The target was a macro domain-containing protein with this sequence: MIQYKIGDLVDALKSGEVSSIGHQANCFNTMNSGVAKAIRLAFPNAYEADCLTEKGDKAKLGKLTCVEYERDDETVGLIYNLYGQYNYGYDAKGYTNYEALRGALLNMRIDLETAVSFGGEDWKKVGFPKIGAGLGGGDWDTIARIIEDTFEGYDVTVYTLQ

The starting design was an 80-residue minibinder: MKEKIKKILEELEELEKKKGIKSLAPKGFLWAGSILEPPNLDFIKNEKDRKEYKKILKRLNKLKVTPFELRRIYREMKKK

In silico complex, binder last:
Amino acid sequence: MIQYKIGDLVDALKSGEVSSIGHQANCFNTMNSGVAKAIRLAFPNAYEADCLTEKGDKAKLGKLTCVEYERDDETVGLIYNLYGQYNYGYDAKGYTNYEALRGALLNMRIDLETAVSFGGEDWKKVGFPKIGAGLGGGDWDTIARIIEDTFEGYDVTVYTLQ
Amino acid sequence: MKEKIKKILEELEELEKKKGIKSLAPKGFLWAGSILEPPNLDFIKNEKDRKEYKKILKRLNKLKVTPFELRRIYREMKKK
């Protein structure tokens, strides 16, 4: 189900190796560290969309914001900010809310079902970092199971920089 | 359902043009409204205009359209 690859998640979206990517965001409009910072720097509109949500709003948990990236060949990729944690920190305490992450991932899958219906099977190619596990403090084995359950039948690739 | 969505998006565009409101749609911000509560609209300074814009977004959100479907319909409206 999940393929693991050493590589840059940002480059994978830009090249079309994957049609969409998801990453975990907090509810405080920061995107200042880890993968979230890399996404903010590479895709400024992803941060702009995050900033249109209310800072500190717990109602974001389990939801997402989504933006487009237009490639040089005019094809489109999608970037999902997945609200799987409320607060944030640098101490690796358990900030990941597994039920919120599950809900956000499910909402991403539902949106991508529409993409597949209108745009074809290429939209089943999705990329993630080890979402929720780094600074979010979540258990990767648990998160990987959530991803496998949610994206059954999809081509899921998890990228690490090693 | 597609025609309802198009009409609401047209209402939104008409208000944006009439009041000089910066459109959120080209940056993907409109898509957040279909899954989240209406976004923070403090960039719209006039309170009455902000409330009217928010009401239109809420009507769109109640249709439970996926972000991809909404983006697709918007792109079709803008192609010539």

The site ran from the target helix bearing Glu48 and Leu52, across a group of strands, to the helix spanning Asn107 to Phe118. Binder loops met the first helix, where Lys27 formed a salt bridge with target Glu48. The binder's third helix set Phe68 among target Leu78, Thr114, Ala115, Phe118 and Trp123, and paired Arg71 and Arg75 with target Glu68. All structures and effects on binding were predicted computationally rather than measured.

The first candidate, with histidine in place of binder Arg71, left predicted affinity essentially unchanged. Arginine had formed salt bridges with target Glu68 and Asp111 and touched Leu78, whereas histidine only rested against Glu68. New contacts from binder Thr66 and Pro67 may have compensated. The starting design remained the parent sequence, the best so far and the basis for comparison.

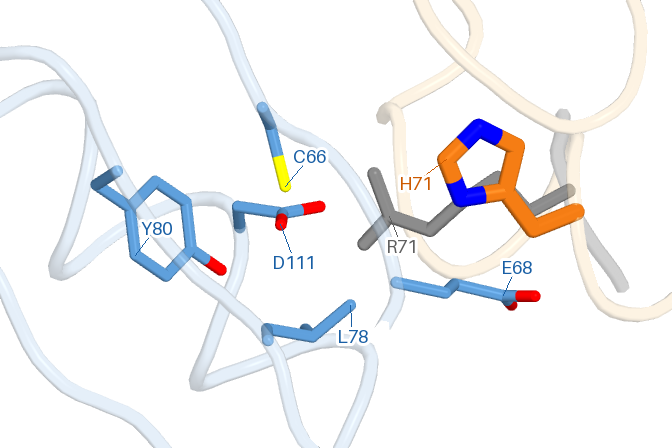
Histidine (orange) in place of binder Arg71 (gray), with target residues including Glu68, Leu78 and Asp111 in blue. Each close-up shows one of several predicted models, with close polar atoms joined by dashes; the text goes by what most predictions agree on, which may be fewer bonds.

Asparagine in place of binder Thr66 lowered predicted affinity. The threonine, just before the third helix, had hydrogen-bonded to target Thr114. The candidate could not be placed reliably on the target, so loss of that bond was only a possible cause.

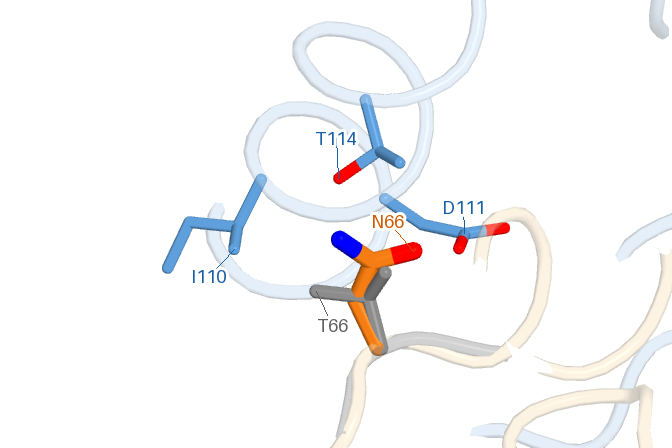
Asparagine in place of Thr66, overlaid on the parent pose near target Ile110, Asp111 and Thr114.

With arginine in place of both Lys55 and Phe68 of the binder, the predicted effect was strongly negative. No dependable model of the complex emerged. Lys55, in the second helix, had made no stable target contact, so suspicion fell on the charge introduced into the largely hydrophobic surroundings of Phe68.

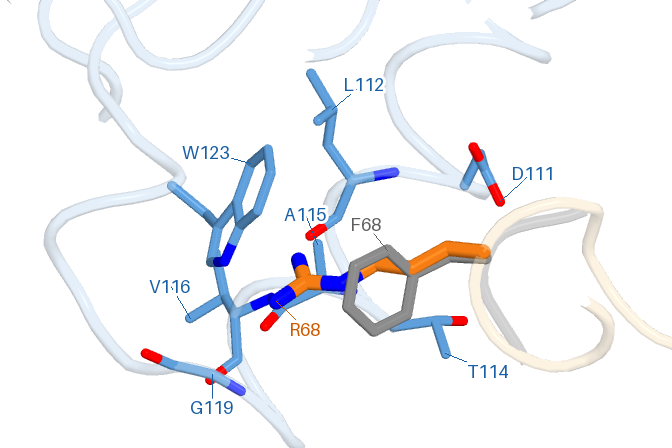
Arginine in place of Phe68, overlaid on the parent pose near target Thr114, Ala115 and Trp123.

Isoleucine in place of Lys27 and aspartate in place of Ala32, both in a binder loop, gave much higher predicted affinity. Isoleucine traded the salt bridge for packing against target Glu48, Ala49 and Leu52. Where alanine had lacked a consistent partner, aspartate lay against target Lys63 and made a backbone hydrogen bond with Asn107. Binder Leu30 and Trp31 also gained contacts with target Thr65 and Asp111, respectively. This candidate could not separate the two replacements, and both entered the parent sequence.

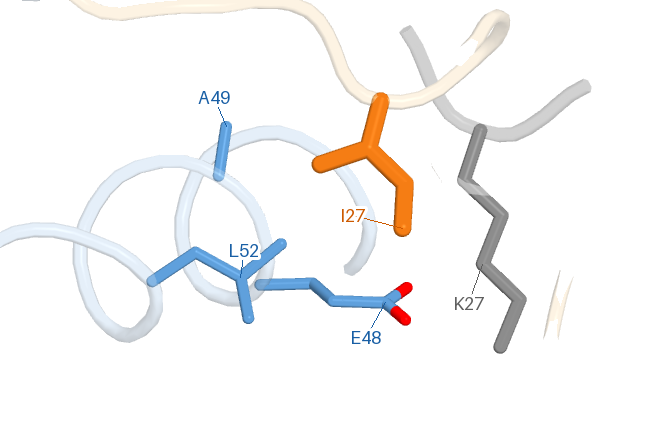
Isoleucine in place of Lys27, with target Glu48, Ala49 and Leu52.

Arginine in place of binder Phe68, now alone, made predicted affinity much lower. Again the binding mode was uncertain. A flexible, charged side chain was probably a poor substitute for an aromatic ring among target Leu78, Phe118 and Trp123.

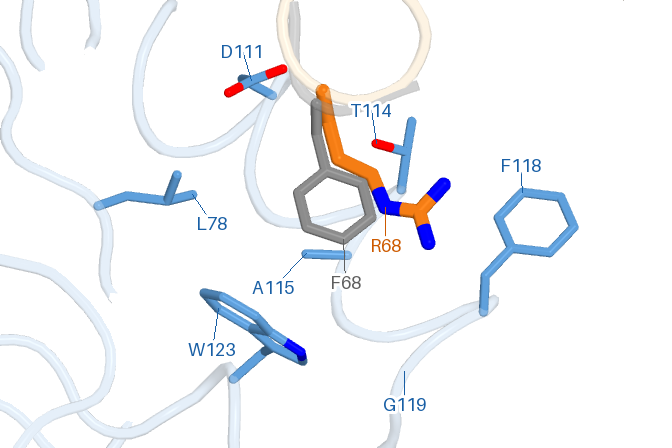
Arginine in place of Phe68, with target Leu78, Phe118 and Trp123.

A candidate with serine in place of binder Ile27 and glutamine in place of Phe68 had a large negative predicted effect. Serine lost the packing on target Glu48 and Leu52 and only grazed the surface. Glutamine added a hydrogen bond to target Asp111 but no longer reached Leu78, Phe118 or Trp123. Reduced nonpolar contact at either position could have been responsible.

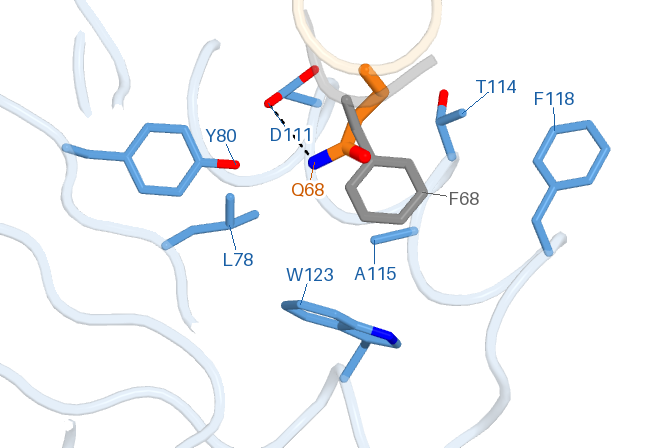
Glutamine in place of Phe68, with target Leu78, Asp111, Phe118 and Trp123.

Predicted affinity held steady with arginine in place of binder Lys22. Either side chain formed a salt bridge from this loop position to target Glu48, as might be expected when charge is conserved. The parent sequence kept its lysine.

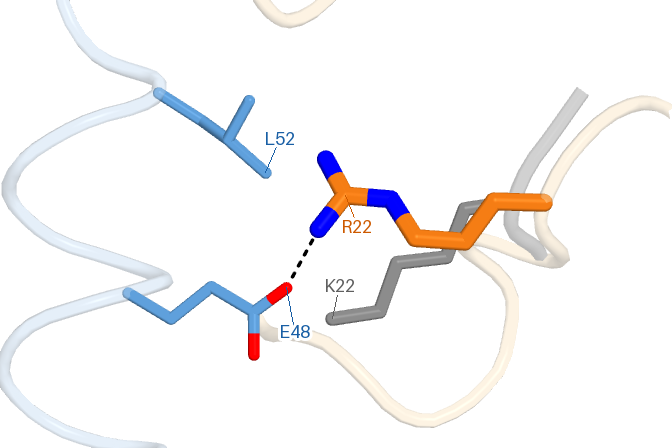
Arginine in place of Lys22, with target Glu48 and Leu52.

Tyrosine in place of binder Asp32 sharply lowered predicted affinity. The contacts with target Lys63 and Asn107 disappeared, the binder shifted, and its Leu30 came away from target Thr53, Lys60 and Lys63. The bulky ring apparently did not fit where aspartate had sat.

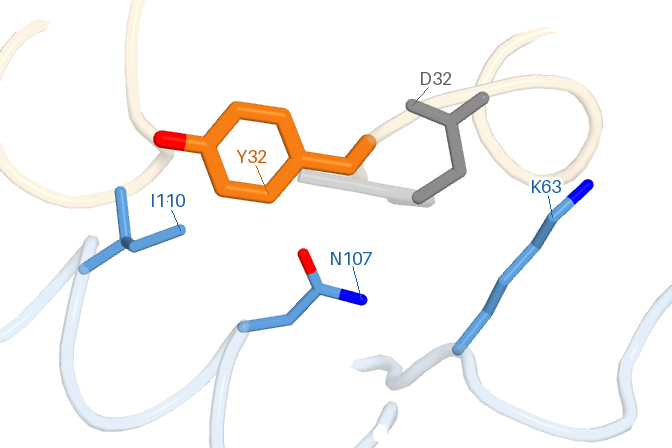
Tyrosine in place of Asp32, with target Lys63, Asn107 and Ile110.

For arginine in place of binder Lys22 together with glutamate in place of Asp32, the predicted effect was strongly negative. Arg22 kept the bridge to target Glu48 and had made little difference alone, which pointed to Glu32. Glutamate formed a salt bridge with target Lys63 but lost the backbone hydrogen bond with Asn107, suggesting that side-chain length mattered more here than charge pairing.

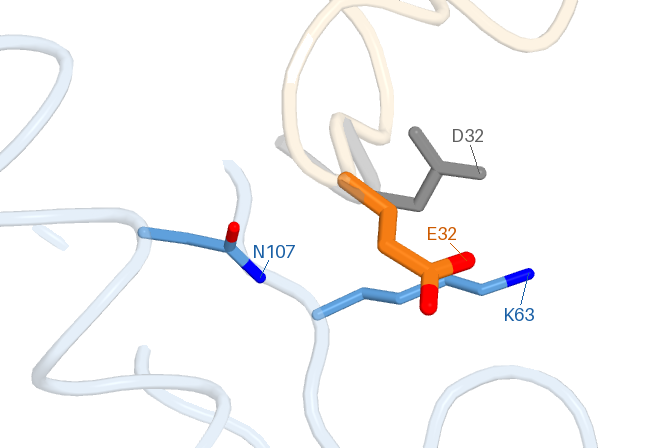
Glutamate in place of Asp32, with target Lys63 and Asn107.

Tyrosine in place of Phe68 and histidine in place of Arg71, both in the binder's third helix, had a positive predicted effect. Tyrosine preserved the contacts of phenylalanine. Histidine kept the hydrogen bond that arginine by then made to the backbone of target Cys66, and also packed against that residue, as did binder Pro67. Closer packing on this strand may have outweighed polar contacts lost by binder Lys22, Asn40 and Thr66. Neither replacement could be credited alone, and both were carried forward.

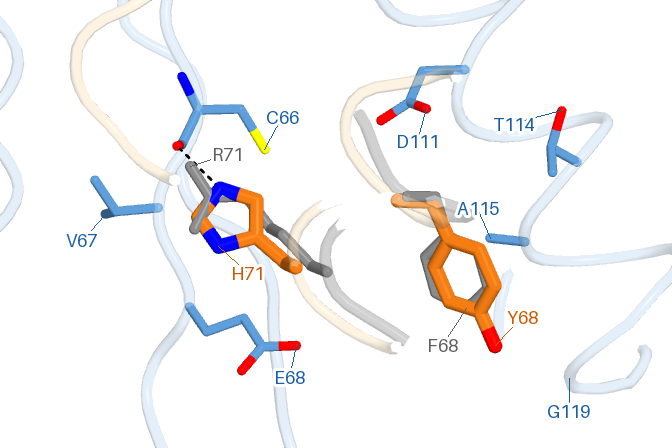
Tyrosine in place of Phe68 and histidine in place of Arg71, with target Cys66, Glu68, Asp111 and Ala115.

Predicted affinity was lower with lysine in place of binder Asp32. Lysine still touched target Lys63, bringing like charges together, while the backbone hydrogen bond with Asn107 passed to binder Gly33. Binder Trp31 lost its contacts with target Ile110 and Asp111, so the loop may have been less well seated.

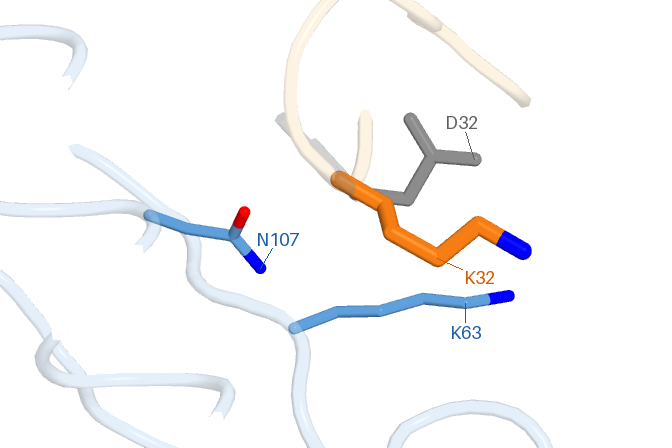
Lysine in place of Asp32, with target Lys63 and Asn107.

Leucine in place of binder Gly33 produced much lower predicted affinity. Glycine had only brushed target Asn107 and Ile110, whereas leucine made a backbone hydrogen bond with the former and leaned on the latter. However, binder Asp32 lost its own bond with Asn107, and Trp31 left target Asp111. The added bulk seemed to gain contacts at its neighbours' expense.

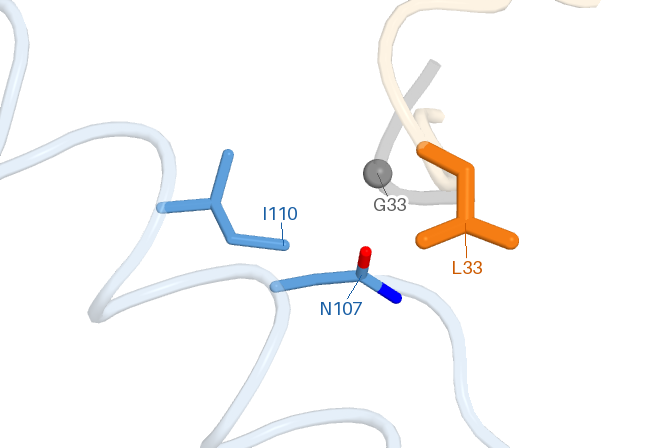
Leucine in place of Gly33, with target Asn107 and Ile110.

With lysine in place of binder Ile27, predicted affinity was higher, and this candidate became the parent sequence. The restored lysine regained the salt bridge with target Glu48 while still lying along Ala49 and Leu52, a dual role suited to its charged tip and hydrocarbon stem. Binder Asn40 also recovered its main-chain hydrogen bond with target Leu52. Although the background had changed, this suggested that Asp32 had driven the earlier joint gain with Ile27.

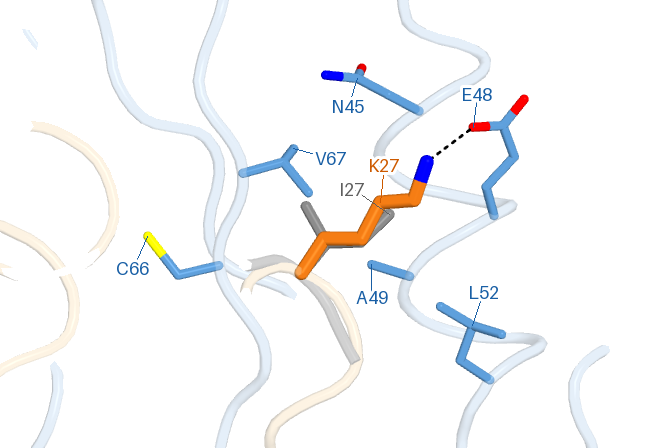
Lysine in place of Ile27, with target Glu48, Ala49 and Leu52.

Combining leucine in place of binder Asp32 with tryptophan in place of His71 had a strongly negative predicted effect. Leucine lost target Lys63 and Asn107. Tryptophan gave up the hydrogen bond to the target's Cys66 backbone for one to Glu68, and reached Val76. The binder shifted on the target, a move that either replacement could have caused.

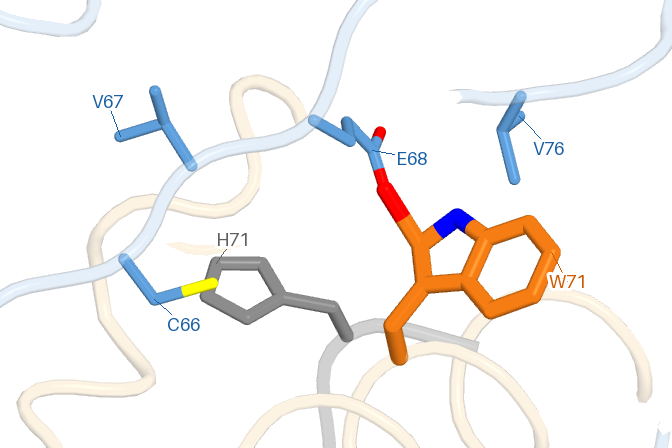
Tryptophan in place of His71, with target Cys66, Glu68 and Val76.

Glutamine in place of Leu24 and tyrosine in place of Trp31, both binder loop positions, left predicted affinity far lower. Position 24 made only glancing contact with target Leu52 in either form. Tyrosine retained the main-chain hydrogen bond with target Leu64 and the packing on Leu64, Asn107 and Ile110, but not on Asp111. The smaller ring may have covered this surface less well, though its effect was not isolated.

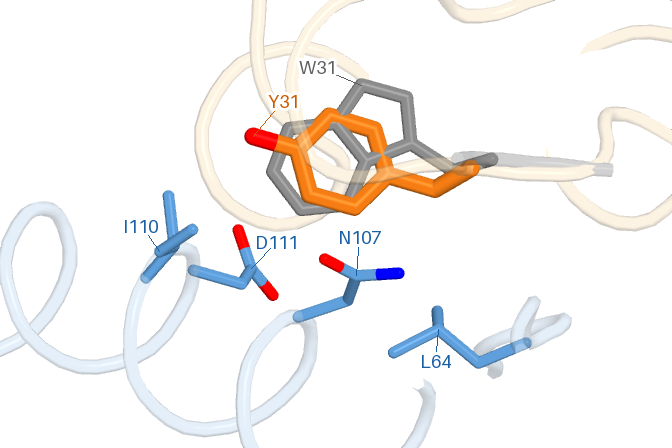
Tyrosine in place of Trp31, with target Leu64, Asn107, Ile110 and Asp111.

A large negative predicted effect followed from tryptophan in place of binder Lys27 and asparagine in place of Pro67. Tryptophan lost the salt bridge with target Glu48 and the contacts with Ala49 and Leu52. Asparagine kept proline's packing and added hydrogen bonding to target Asp111, but may have loosened the start of the third helix. Their separate contributions were unresolved.

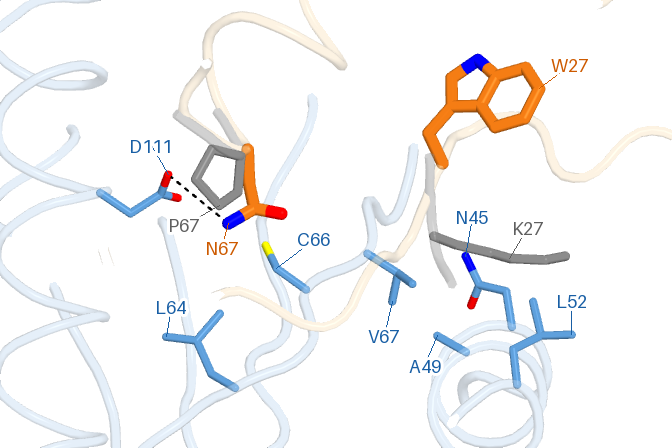
Tryptophan in place of Lys27 and asparagine in place of Pro67, with target Ala49, Leu52, Cys66 and Asp111.

Asparagine in place of binder Phe29 and glycine in place of Arg72 greatly lowered predicted affinity. Both positions scarcely met the target before or after, so their own contacts did not explain the result. Glycine may have destabilized the third helix, or removing the ring may have altered the loop, where binder Lys27 lost its packing on target Ala49 and Leu52.

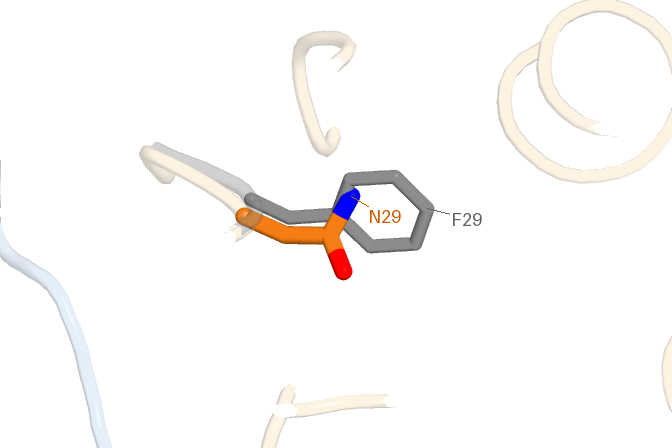
Asparagine in place of Phe29, with no target residue near enough to be drawn.

The predicted effect of histidine in place of binder Lys79 was roughly neutral. Lysine, at the end of the third helix, had no persistent target contact, and histidine merely skimmed target Glu70. The replacement was not retained.

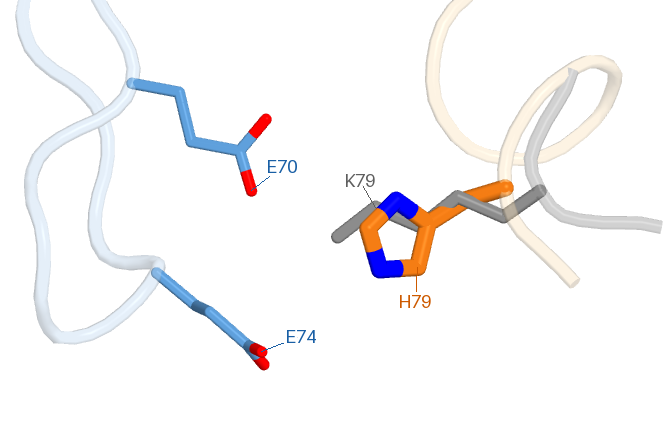
Histidine in place of Lys79, with target Glu70 and Glu74.

The best design overall had this sequence: MKEKIKKILEELEELEKKKGIKSLAPKGFLWDGSILEPPNLDFIKNEKDRKEYKKILKRLNKLKVTPYELHRIYREMKKK

It carried aspartate in place of Ala32, tyrosine in place of Phe68 and histidine in place of Arg71. Its predicted affinity was much higher than that of the starting design, and its interface was modelled with confidence.

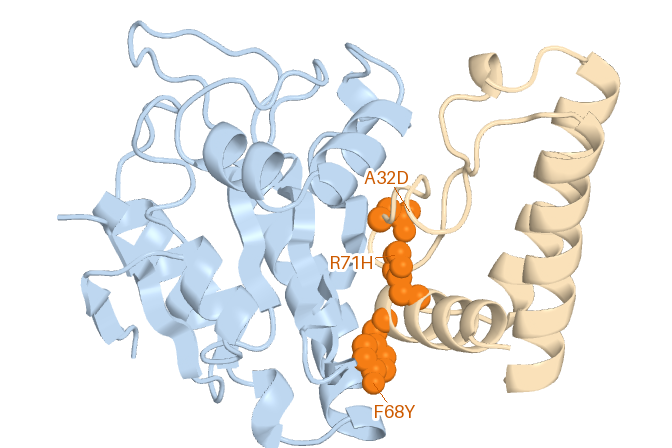
The final complex, with the target pale blue, the binder pale orange and side chains that differ from the start as orange spheres.

Overall, the predictions favored a binder that engaged this target through both a helix and a loop. In the helix, they favored an aromatic ring at position 68 against target Leu78, Phe118 and Trp123, best as tyrosine paired with His71 beside target Cys66, with Thr66 retained just upstream. In the loop, they favored Lys27 bridging to target Glu48, the short Asp32 by target Lys63 and Asn107, glycine at position 33 and, less certainly, Trp31 across target Leu64 and Ile110. They disfavored arginine, and probably glutamine, at position 68, larger side chains at positions 32 and 33, and new contacts made at the cost of the backbone hydrogen bond between binder Asp32 and target Asn107.